The binder covers a patch of short strands and loops on a PqqD family chaperone of lasso peptide biosynthesis, a surface mixing hydrophobic, small polar and positively charged side chains. The binder is an antibody Fv, numbered sequentially along each chain. Every structure and binding effect described here is computed, not measured.

Target: MLKPSPHVVLTKSQDAAVLLDKRSGSYYRLNPLAVAVYEGLAAGTSQEAVVEELQARFPDARERIEGDVARLIASLRSARLLADA

Starting design: VH: EVQLQESGPSLVKPSQTLSLTCSVTGDDIIFDLWSWIRKFPGNKLEYMGYIDPEGDTYYHPSLKSRISITRDTSKNQHYLQLSSVTTEDTATYYCANGELEYWGEGTLVTVSA VL: DIVLTQSPATLSVTPGDSVSLSCRASQSDDDLFHWYQQKSHESPRLLIKYITESLSGIPSRFSGSGSGTDFTLSINSVETEDFGMYFCQQRYENTVTFGGGTKLEIK

Predicted starting complex, target first:
């Protein structure tokens, strides 16, 4: 089960979203897909369920979504923005 | 890319309040920690504190009674106030982002009668 | 409180020499440890983050190493533009601490 790392704050504006780790000062800009994935994981939704929800919302991208989500999660883990529960 | 610039008076009298402005371009200040650092004569660096995306602050314990960091998100600026200054507060003052990767040019403030 | 002790305070070298700058932390279990360069009339420049990670654009002659409480910045074959001050920096909880610095100067 993946969850947000401690001290990570999501801040959104009309045109942008950023994850900030207040302890290290590290940050990561999120596109709208990334926000949806992050918020789903933060709410306790499994990676598989997040993928299924996105596939329903974006049927034209159905075949790419699982891979795109996996790469995003790997990036967020590498940036220390997500961790195992 | 983020750019920062300090501004304010270069000379302050003892017992007064030092007030500095940091103007930020290239990013919205709501997204990061915004820090103040000073360098004393003799090349000693001191981290003074930050303001976070929620507007909450952290201050170094040695300064806590005299320091205030604030911001105006509509101007994309953040501010340092240091009250009751003495000659020991003479330093170059820098603003920087959360990772301390992007720094302003620094501004020398001299505290002298 | 963390204290960072840098040594030596001054290091006089000839361009082409290889040097090591030391920083000892009074305590640490974190890798939130970084190195900065500050040349005359310039702002501090982040060189190495997380002990070993060079920032983009930093010459490969700079490298960081260490663990626990003992950290080293190495400069292989010093160039004339490398002279200046070097600071270590550690983050612990909300606290940011800098070392006292090492001055790298021409012999």
């Amino acid at each position: 089960m993946l969850k947000p790392s401690p001290h990570v704050v999501l801040t959104k504006s009309q045109d942008a979203a950023v994850l900030l780790d207040k302890r290290s000062g590290s940050y990561y800009r999120l596109n709208p897909l990334a926000v949806a994935v992050y918020e789903g994981l933060a709410a306790g939704t499994s990676q598989e369920a997040v993928v299924e929800e996105l596939q329903a919302r974006f049927p034209d991208a159905r075949e790419r979504i699982e891979g795109d989500v996996a790469r995003l999660i790997a990036s967020l883990r590498s940036a220390r923005l997500l961790a195992d529960a | 890319e983020v750019q920062l610039q300090e501004s304010g008076p270069s000379l302050v009298k003892p017992s007064q309040t030092l007030s500095l402005t940091c103007s930020v371009t290239g990013d919205d200040i709501i997204f990061d920690l915004w820090s103040w650092i000073r360098k004393f004569p003799g090349n000693k660096l001191e981290y003074m504190g930050y303001i976070d995306p929620e507007g909450d602050t952290y201050y170094h314990p040695s300064l806590k009674s005299r320091i205030s960091i604030t911001r105006d998100t509509s101007k994309n600026q953040h501010y340092l106030q240091l009250s009751s200054v003495t000659t020991e507060d003479t330093a170059t003052y820098y603003c920087a982002n959360g990772e301390l990767e992007y720094w302003g040019e620094g501004t020398l403030v001299t505290v002298s009668a | 409180d963390i204290v960072l002790t840098q040594s030596p305070a001054t290091l006089s070298v000839t361009p082409g020499d290889s040097v090591s700058l030391s920083c000892r932390a009074s305590q640490s279990d974190d890798d939130l440890f970084h190195w900065y360069q500050q040349k005359s009339h310039e702002s501090p420049r982040l060189l190495i983050k997380y002990i070993t990670e060079s920032l983009s654009g930093i010459p490969s002659r700079f490298s960081g190493s260490g663990s626990g409480t003992d950290f080293t910045l190495s400069i292989n074959s010093v160039e004339t533009e490398d002279f200046g001050m070097y600071f270590c920096q550690q983050r612990y909880e909300n606290t940011v601490t800098f070392g006292g610095g090492t001055k790298l100067e021409i012999k």

At the start, heavy-chain Phe31 and Leu33 rest against target Val18 and Leu20, respectively. Heavy-chain Asp27 and Asp52 and light-chain Asp31 form salt bridges with target Arg29, Lys22 and Arg80, in that order.

## Variant 1: light-chain 91

Put simply, light-chain Arg91Asp is predicted to loosen binding. The arginine hydrogen-bonds to the backbone of target Arg23 and packs against Ser24, whereas aspartate only grazes them. Although its charge complements the target, it is probably too short and cannot donate that bond. Arg91 stays.

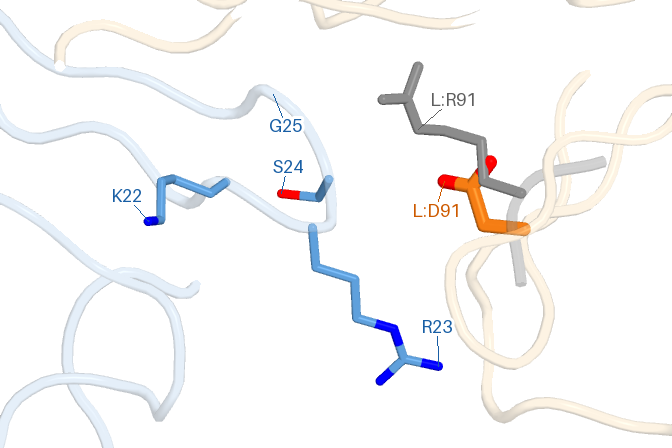
Light-chain Arg91Asp near target Arg23 and Ser24, with the old side chain gray, the new one orange and target residues blue. These views use one predicted model apiece and draw its polar contacts as dashes; some don't hold up in repeat predictions, and the text doesn't count them.

## Variant 2: light-chain 91

On this prediction, light-chain Arg91Tyr would weaken binding. Tyrosine lies against target Arg23 but loses the backbone hydrogen bond and the Ser24 contact. Bulk alone seems a poor replacement for arginine's flexible reach and donor groups, so Arg91 remains.

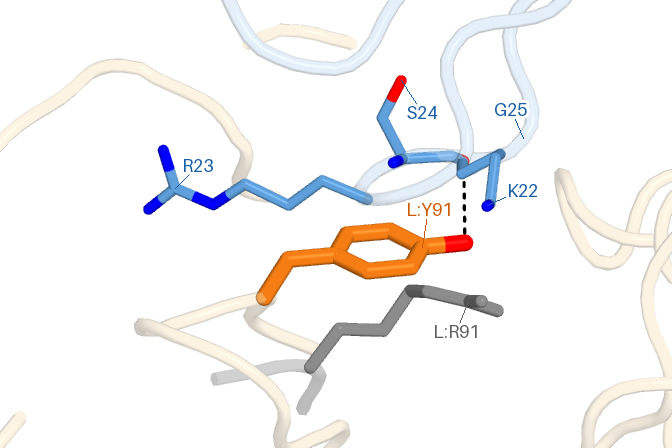
Light-chain Arg91Tyr beside target Arg23 and Ser24.

## Variant 3: heavy-chain 32

The heavy-chain Asp32Tyr variant is predicted to bind more strongly than the starting design. Aspartate only brushes the target; tyrosine packs against target Val18 and Tyr27 and hydrogen-bonds to Arg29. Its ring plausibly covers hydrophobic surface that a short acid leaves bare. Tyr32 is carried forward.

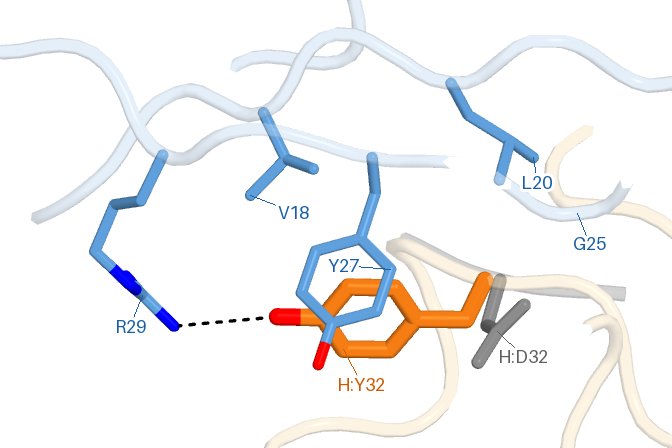
Heavy-chain Asp32Tyr with target Val18, Tyr27 and Arg29.

## Variant 4: heavy-chain 29 and 99, light-chain 93

Note on heavy-chain Ile29Phe and Glu99Leu with light-chain Glu93Tyr: predicted binding drops sharply. Leu99 gives up glutamate's packing on target Gly25 and Ser26, while the other two positions make little or no contact before or after. These modest changes do not explain so large a drop. None of the substitutions is kept.

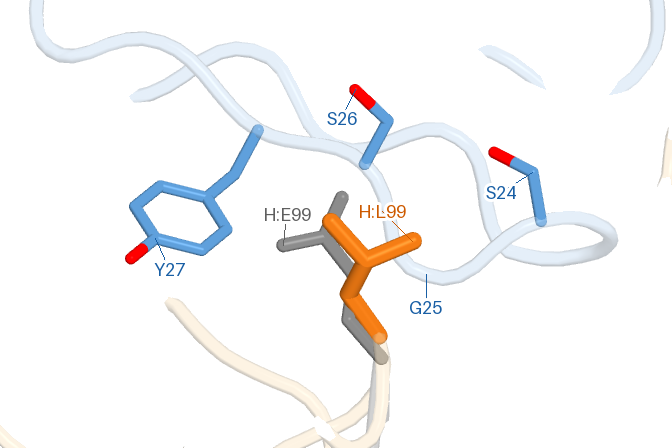
Heavy-chain Glu99Leu near target Gly25 and Ser26.

## Variant 5: heavy-chain 27 and 32

Put simply, heavy-chain Asp27Leu with Tyr32Trp is expected to make binding much weaker. The complex cannot be modelled reliably, so the new contacts are unknown. Leucine cannot keep the salt bridge to target Arg29, and tryptophan may crowd the space tyrosine fills by Val18 and Tyr27. Either could be responsible, and both are dropped.

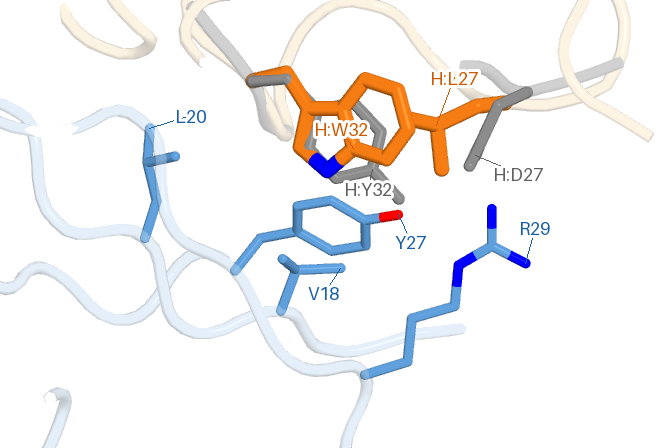
Heavy-chain Tyr32Trp and Asp27Leu with target Val18, Tyr27 and Arg29.

## Variant 6: heavy-chain 32 and 33

On this prediction, heavy-chain Tyr32Glu with Leu33Asn would greatly weaken binding. No dependable binding arrangement emerges. The original pair covers target Val18, Tyr27, Leu20, Lys22 and Gly25, and polar replacements probably suit this largely greasy stretch poorly. Tyr32 and Leu33 stay.

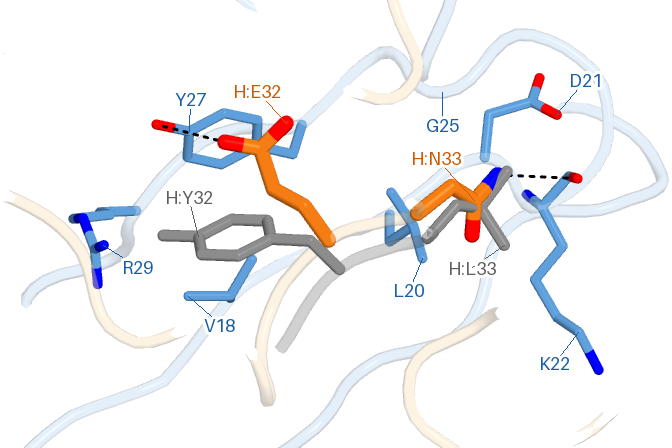
Heavy-chain Tyr32Glu and Leu33Asn with target Val18, Leu20, Lys22 and Tyr27.

## Variant 7: heavy-chain 31 and 99, light-chain 94

With heavy-chain Phe31Leu and Glu99Ser plus light-chain Asn94Arg, the variant is computed to bind more strongly than the best design so far. Leu31 keeps phenylalanine's contacts with target Thr11, Ser13 and Val18, trades Ala16 for Lys12, and adds a backbone hydrogen bond to Thr11. Ser99 touches more lightly than glutamate, and position 94 has no lasting contact either way. Leucine may let its loop settle closer to the strand, but its share cannot be isolated. All three are carried forward.

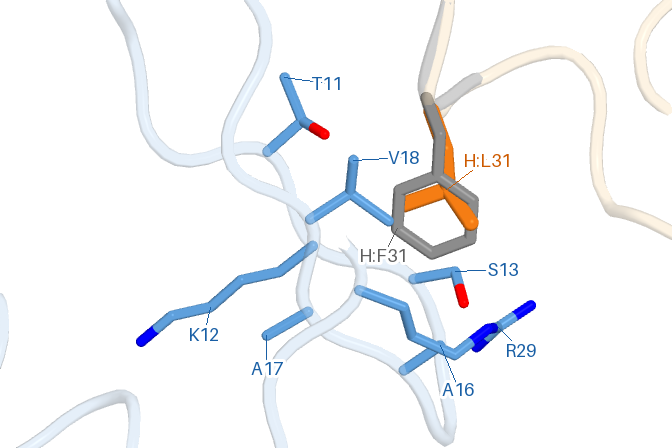
Heavy-chain Phe31Leu with target Thr11, Lys12, Ser13 and Val18.

## Variant 8: heavy-chain 31 and 52

Note on heavy-chain Leu31Pro with Asp52Arg: computed binding falls steeply. The variant has no trustworthy placement on the target. Proline restricts the backbone and lacks an amide hydrogen, which could disturb the bond to target Thr11. Arginine puts a positive charge where aspartate paired with Lys22. Neither substitution is retained.

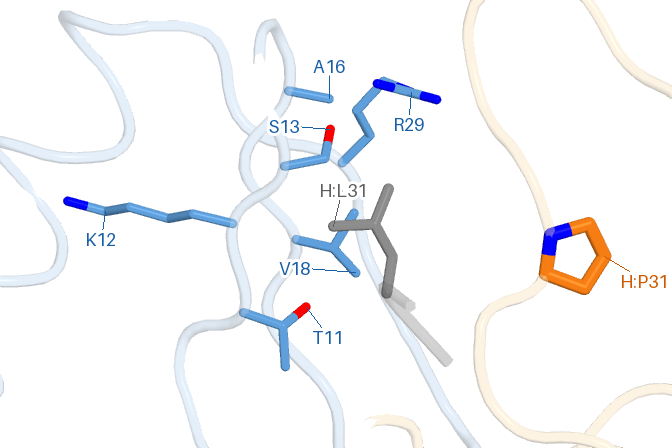
Heavy-chain Leu31Pro, laid onto the earlier design's pose, near target Thr11 and Val18.

## Variant 9: heavy-chain 98 and 102

Put simply, heavy-chain Gly98Arg with Tyr102Pro is predicted to tighten binding. Glycine hardly meets the target, whereas Arg98 hydrogen-bonds to the backbone of target Lys22 and Arg23 and packs on Gly25. Position 102 loses a faint contact with Tyr27. Arginine is the likelier contributor, since backbone carbonyls offer it partners even on a positively charged loop. Both substitutions are carried forward.

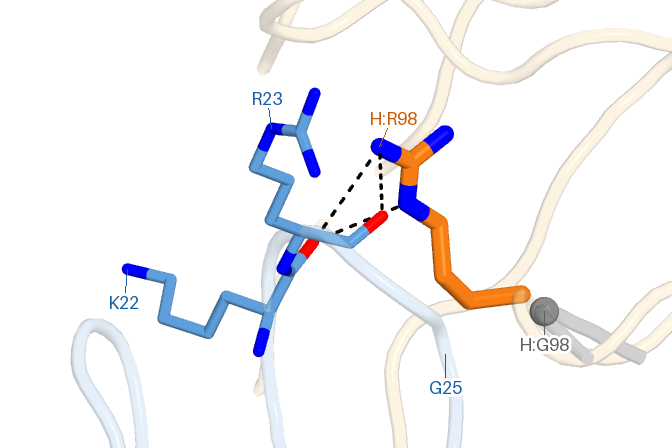
Heavy-chain Gly98Arg with target Lys22, Arg23 and Gly25.

## Variant 10: heavy-chain 98

On this prediction, heavy-chain Arg98Leu would make binding weaker. Leucine packs against target Lys22 and Gly25, but its side chain cannot make arginine's hydrogen bonds. This single substitution suggests that those bonds matter beyond simply filling the space. Arg98 stays.

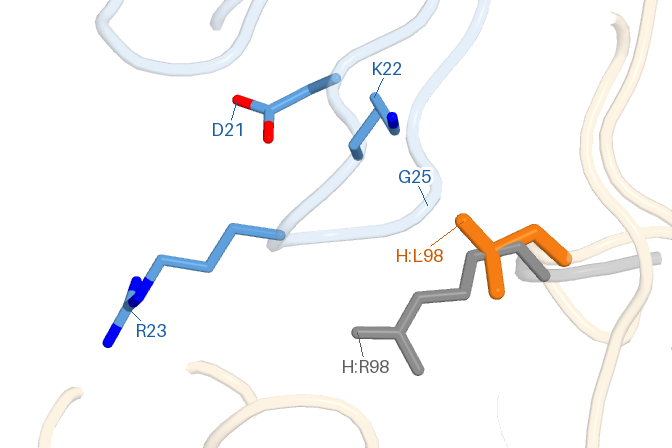
Heavy-chain Arg98Leu beside target Lys22, Arg23 and Gly25.

## Variant 11: light-chain 50

The light-chain Tyr50Ser variant is expected to bind less strongly than the best design so far. Tyr50, which initially hydrogen-bonded to target Ser26, now lies against Arg80. Serine scarcely reaches that arginine, so keeping a hydroxyl without the ring appears insufficient. Tyr50 is retained.

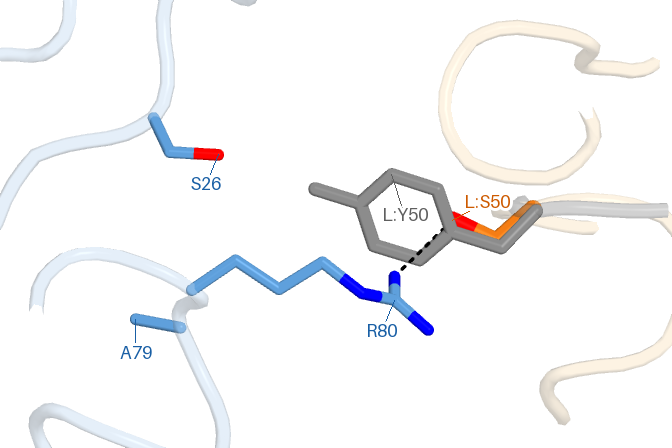
Light-chain Tyr50Ser near target Ser26 and Arg80.

## Variant 12: heavy-chain 31 and 98, light-chain 93

Note on heavy-chain Leu31Met and Arg98Pro with light-chain Glu93Leu: predicted binding goes down. Met31 keeps leucine's contacts and adds target Ala17, while position 93 still only skims Arg23. Pro98 packs on Leu20, Gly25 and Tyr27 but loses arginine's hydrogen bonds, and heavy-chain Leu33 loses its hold on target Leu20 and Lys22. Those losses plausibly outweigh the added packing. All three substitutions are set aside.

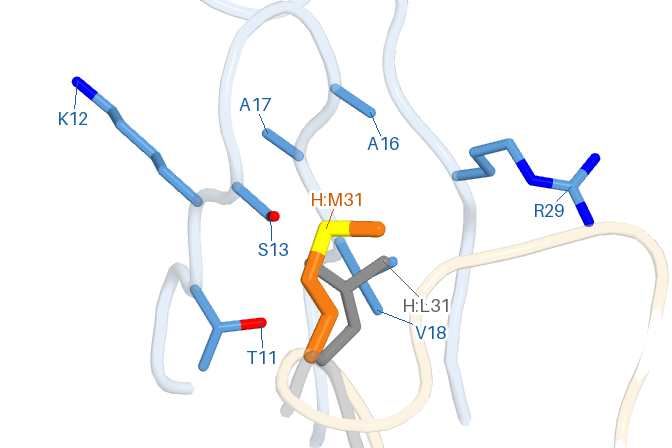
Heavy-chain Leu31Met with target Thr11, Ala16, Ala17 and Val18.

## Variant 13: light-chain 50

Put simply, light-chain Tyr50Gln lowers predicted binding. Glutamine makes only glancing contact with target Arg80, and the salt bridge between light-chain Asp30 and target Arg23 disappears. Together with the serine result, this suggests that Arg80 favors a broad, flat ring to lie against. Tyr50 stays.

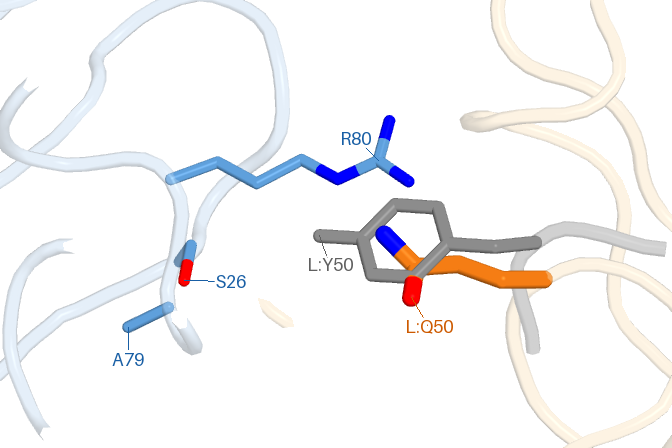
Light-chain Tyr50Gln near target Ala79 and Arg80.

## Variant 14: heavy-chain 99

On this prediction, heavy-chain Ser99Ala would leave binding about the same. Serine packs on target Tyr27 and alanine on Gly25. One small contact replaces another, suggesting that the hydroxyl adds little. With no clear gain, Ser99 remains.

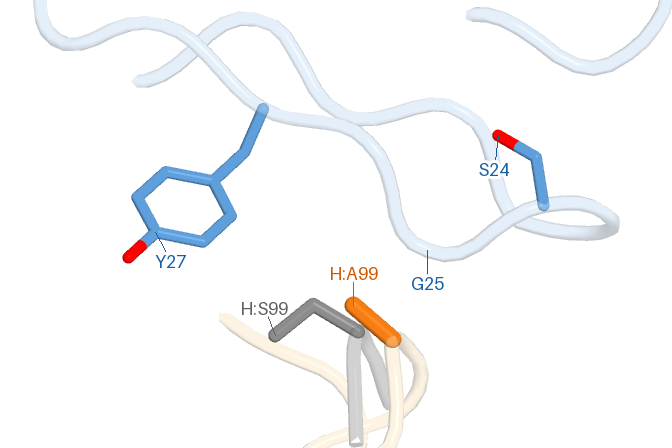
Heavy-chain Ser99Ala with target Gly25 and Tyr27.

## Variant 15: heavy-chain 28 and 31, light-chain 91

Combining heavy-chain Asp28Leu and Leu31Val with light-chain Arg91Asn gives a variant predicted to bind far less strongly than the best design so far. Val31 still packs on target Thr11 and Val18 but loses Lys12, Ser13, Ala16 and the backbone hydrogen bond. Asn91 keeps the bond to the Arg23 backbone but loses Ser24, and position 28 loses a slight touch on Ser13. Shortening two interface side chains probably costs the most, though the effects cannot be separated. None is kept.

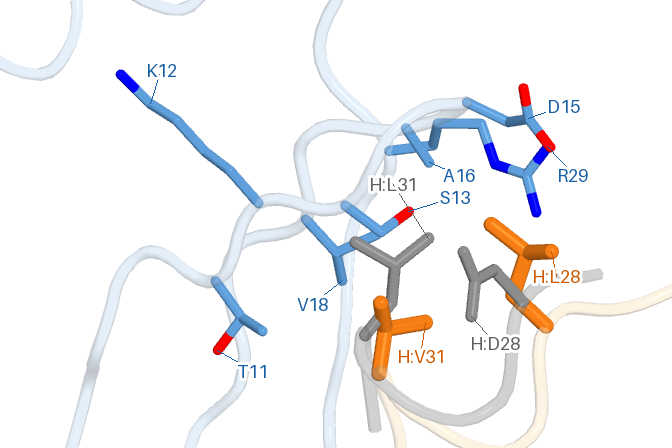
Heavy-chain Leu31Val and Asp28Leu with target Thr11, Ser13 and Val18.

## What this target wants

The best design overall is variant 9, with far stronger predicted binding than the start and a confidently modelled interface. It carries heavy-chain Phe31Leu, Asp32Tyr, Gly98Arg, Glu99Ser and Tyr102Pro, plus light-chain Asn94Arg.

Final design: VH: EVQLQESGPSLVKPSQTLSLTCSVTGDDIILYLWSWIRKFPGNKLEYMGYIDPEGDTYYHPSLKSRISITRDTSKNQHYLQLSSVTTEDTATYYCANRSLEPWGEGTLVTVSA VL: DIVLTQSPATLSVTPGDSVSLSCRASQSDDDLFHWYQQKSHESPRLLIKYITESLSGIPSRFSGSGSGTDFTLSINSVETEDFGMYFCQQRYERTVTFGGGTKLEIK

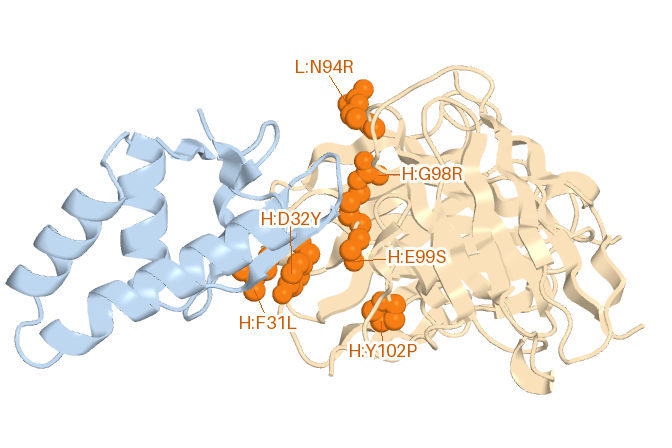
The final complex, with the target pale blue, the binder pale orange and side chains that differ from the start as orange spheres.

The predictions favor a hydrophobic run at heavy-chain 31 to 33: leucine along target Thr11 to Val18, tyrosine over Val18 and Tyr27, and leucine on Leu20. They favor arginines at heavy-chain 98 and light-chain 91, donating hydrogen bonds to the target backbone from Lys22 to Ser24, and tyrosine at light-chain 50 against target Arg80. Heavy-chain 99 accepts either serine or alanine.

Aspartates at heavy-chain 27 and 52 and light-chain 30 and 31 pair with target Arg29, Lys22, Arg23 and Arg80, respectively, though none is tested alone. The predictions argue against trading the two arginines' hydrogen bonds for packing, replacing the ring at light-chain 50 with a smaller polar group, or making heavy-chain 32 and 33 polar together. An added acid is no sure gain on this positively charged surface, where reaching the exposed backbone also appears to matter.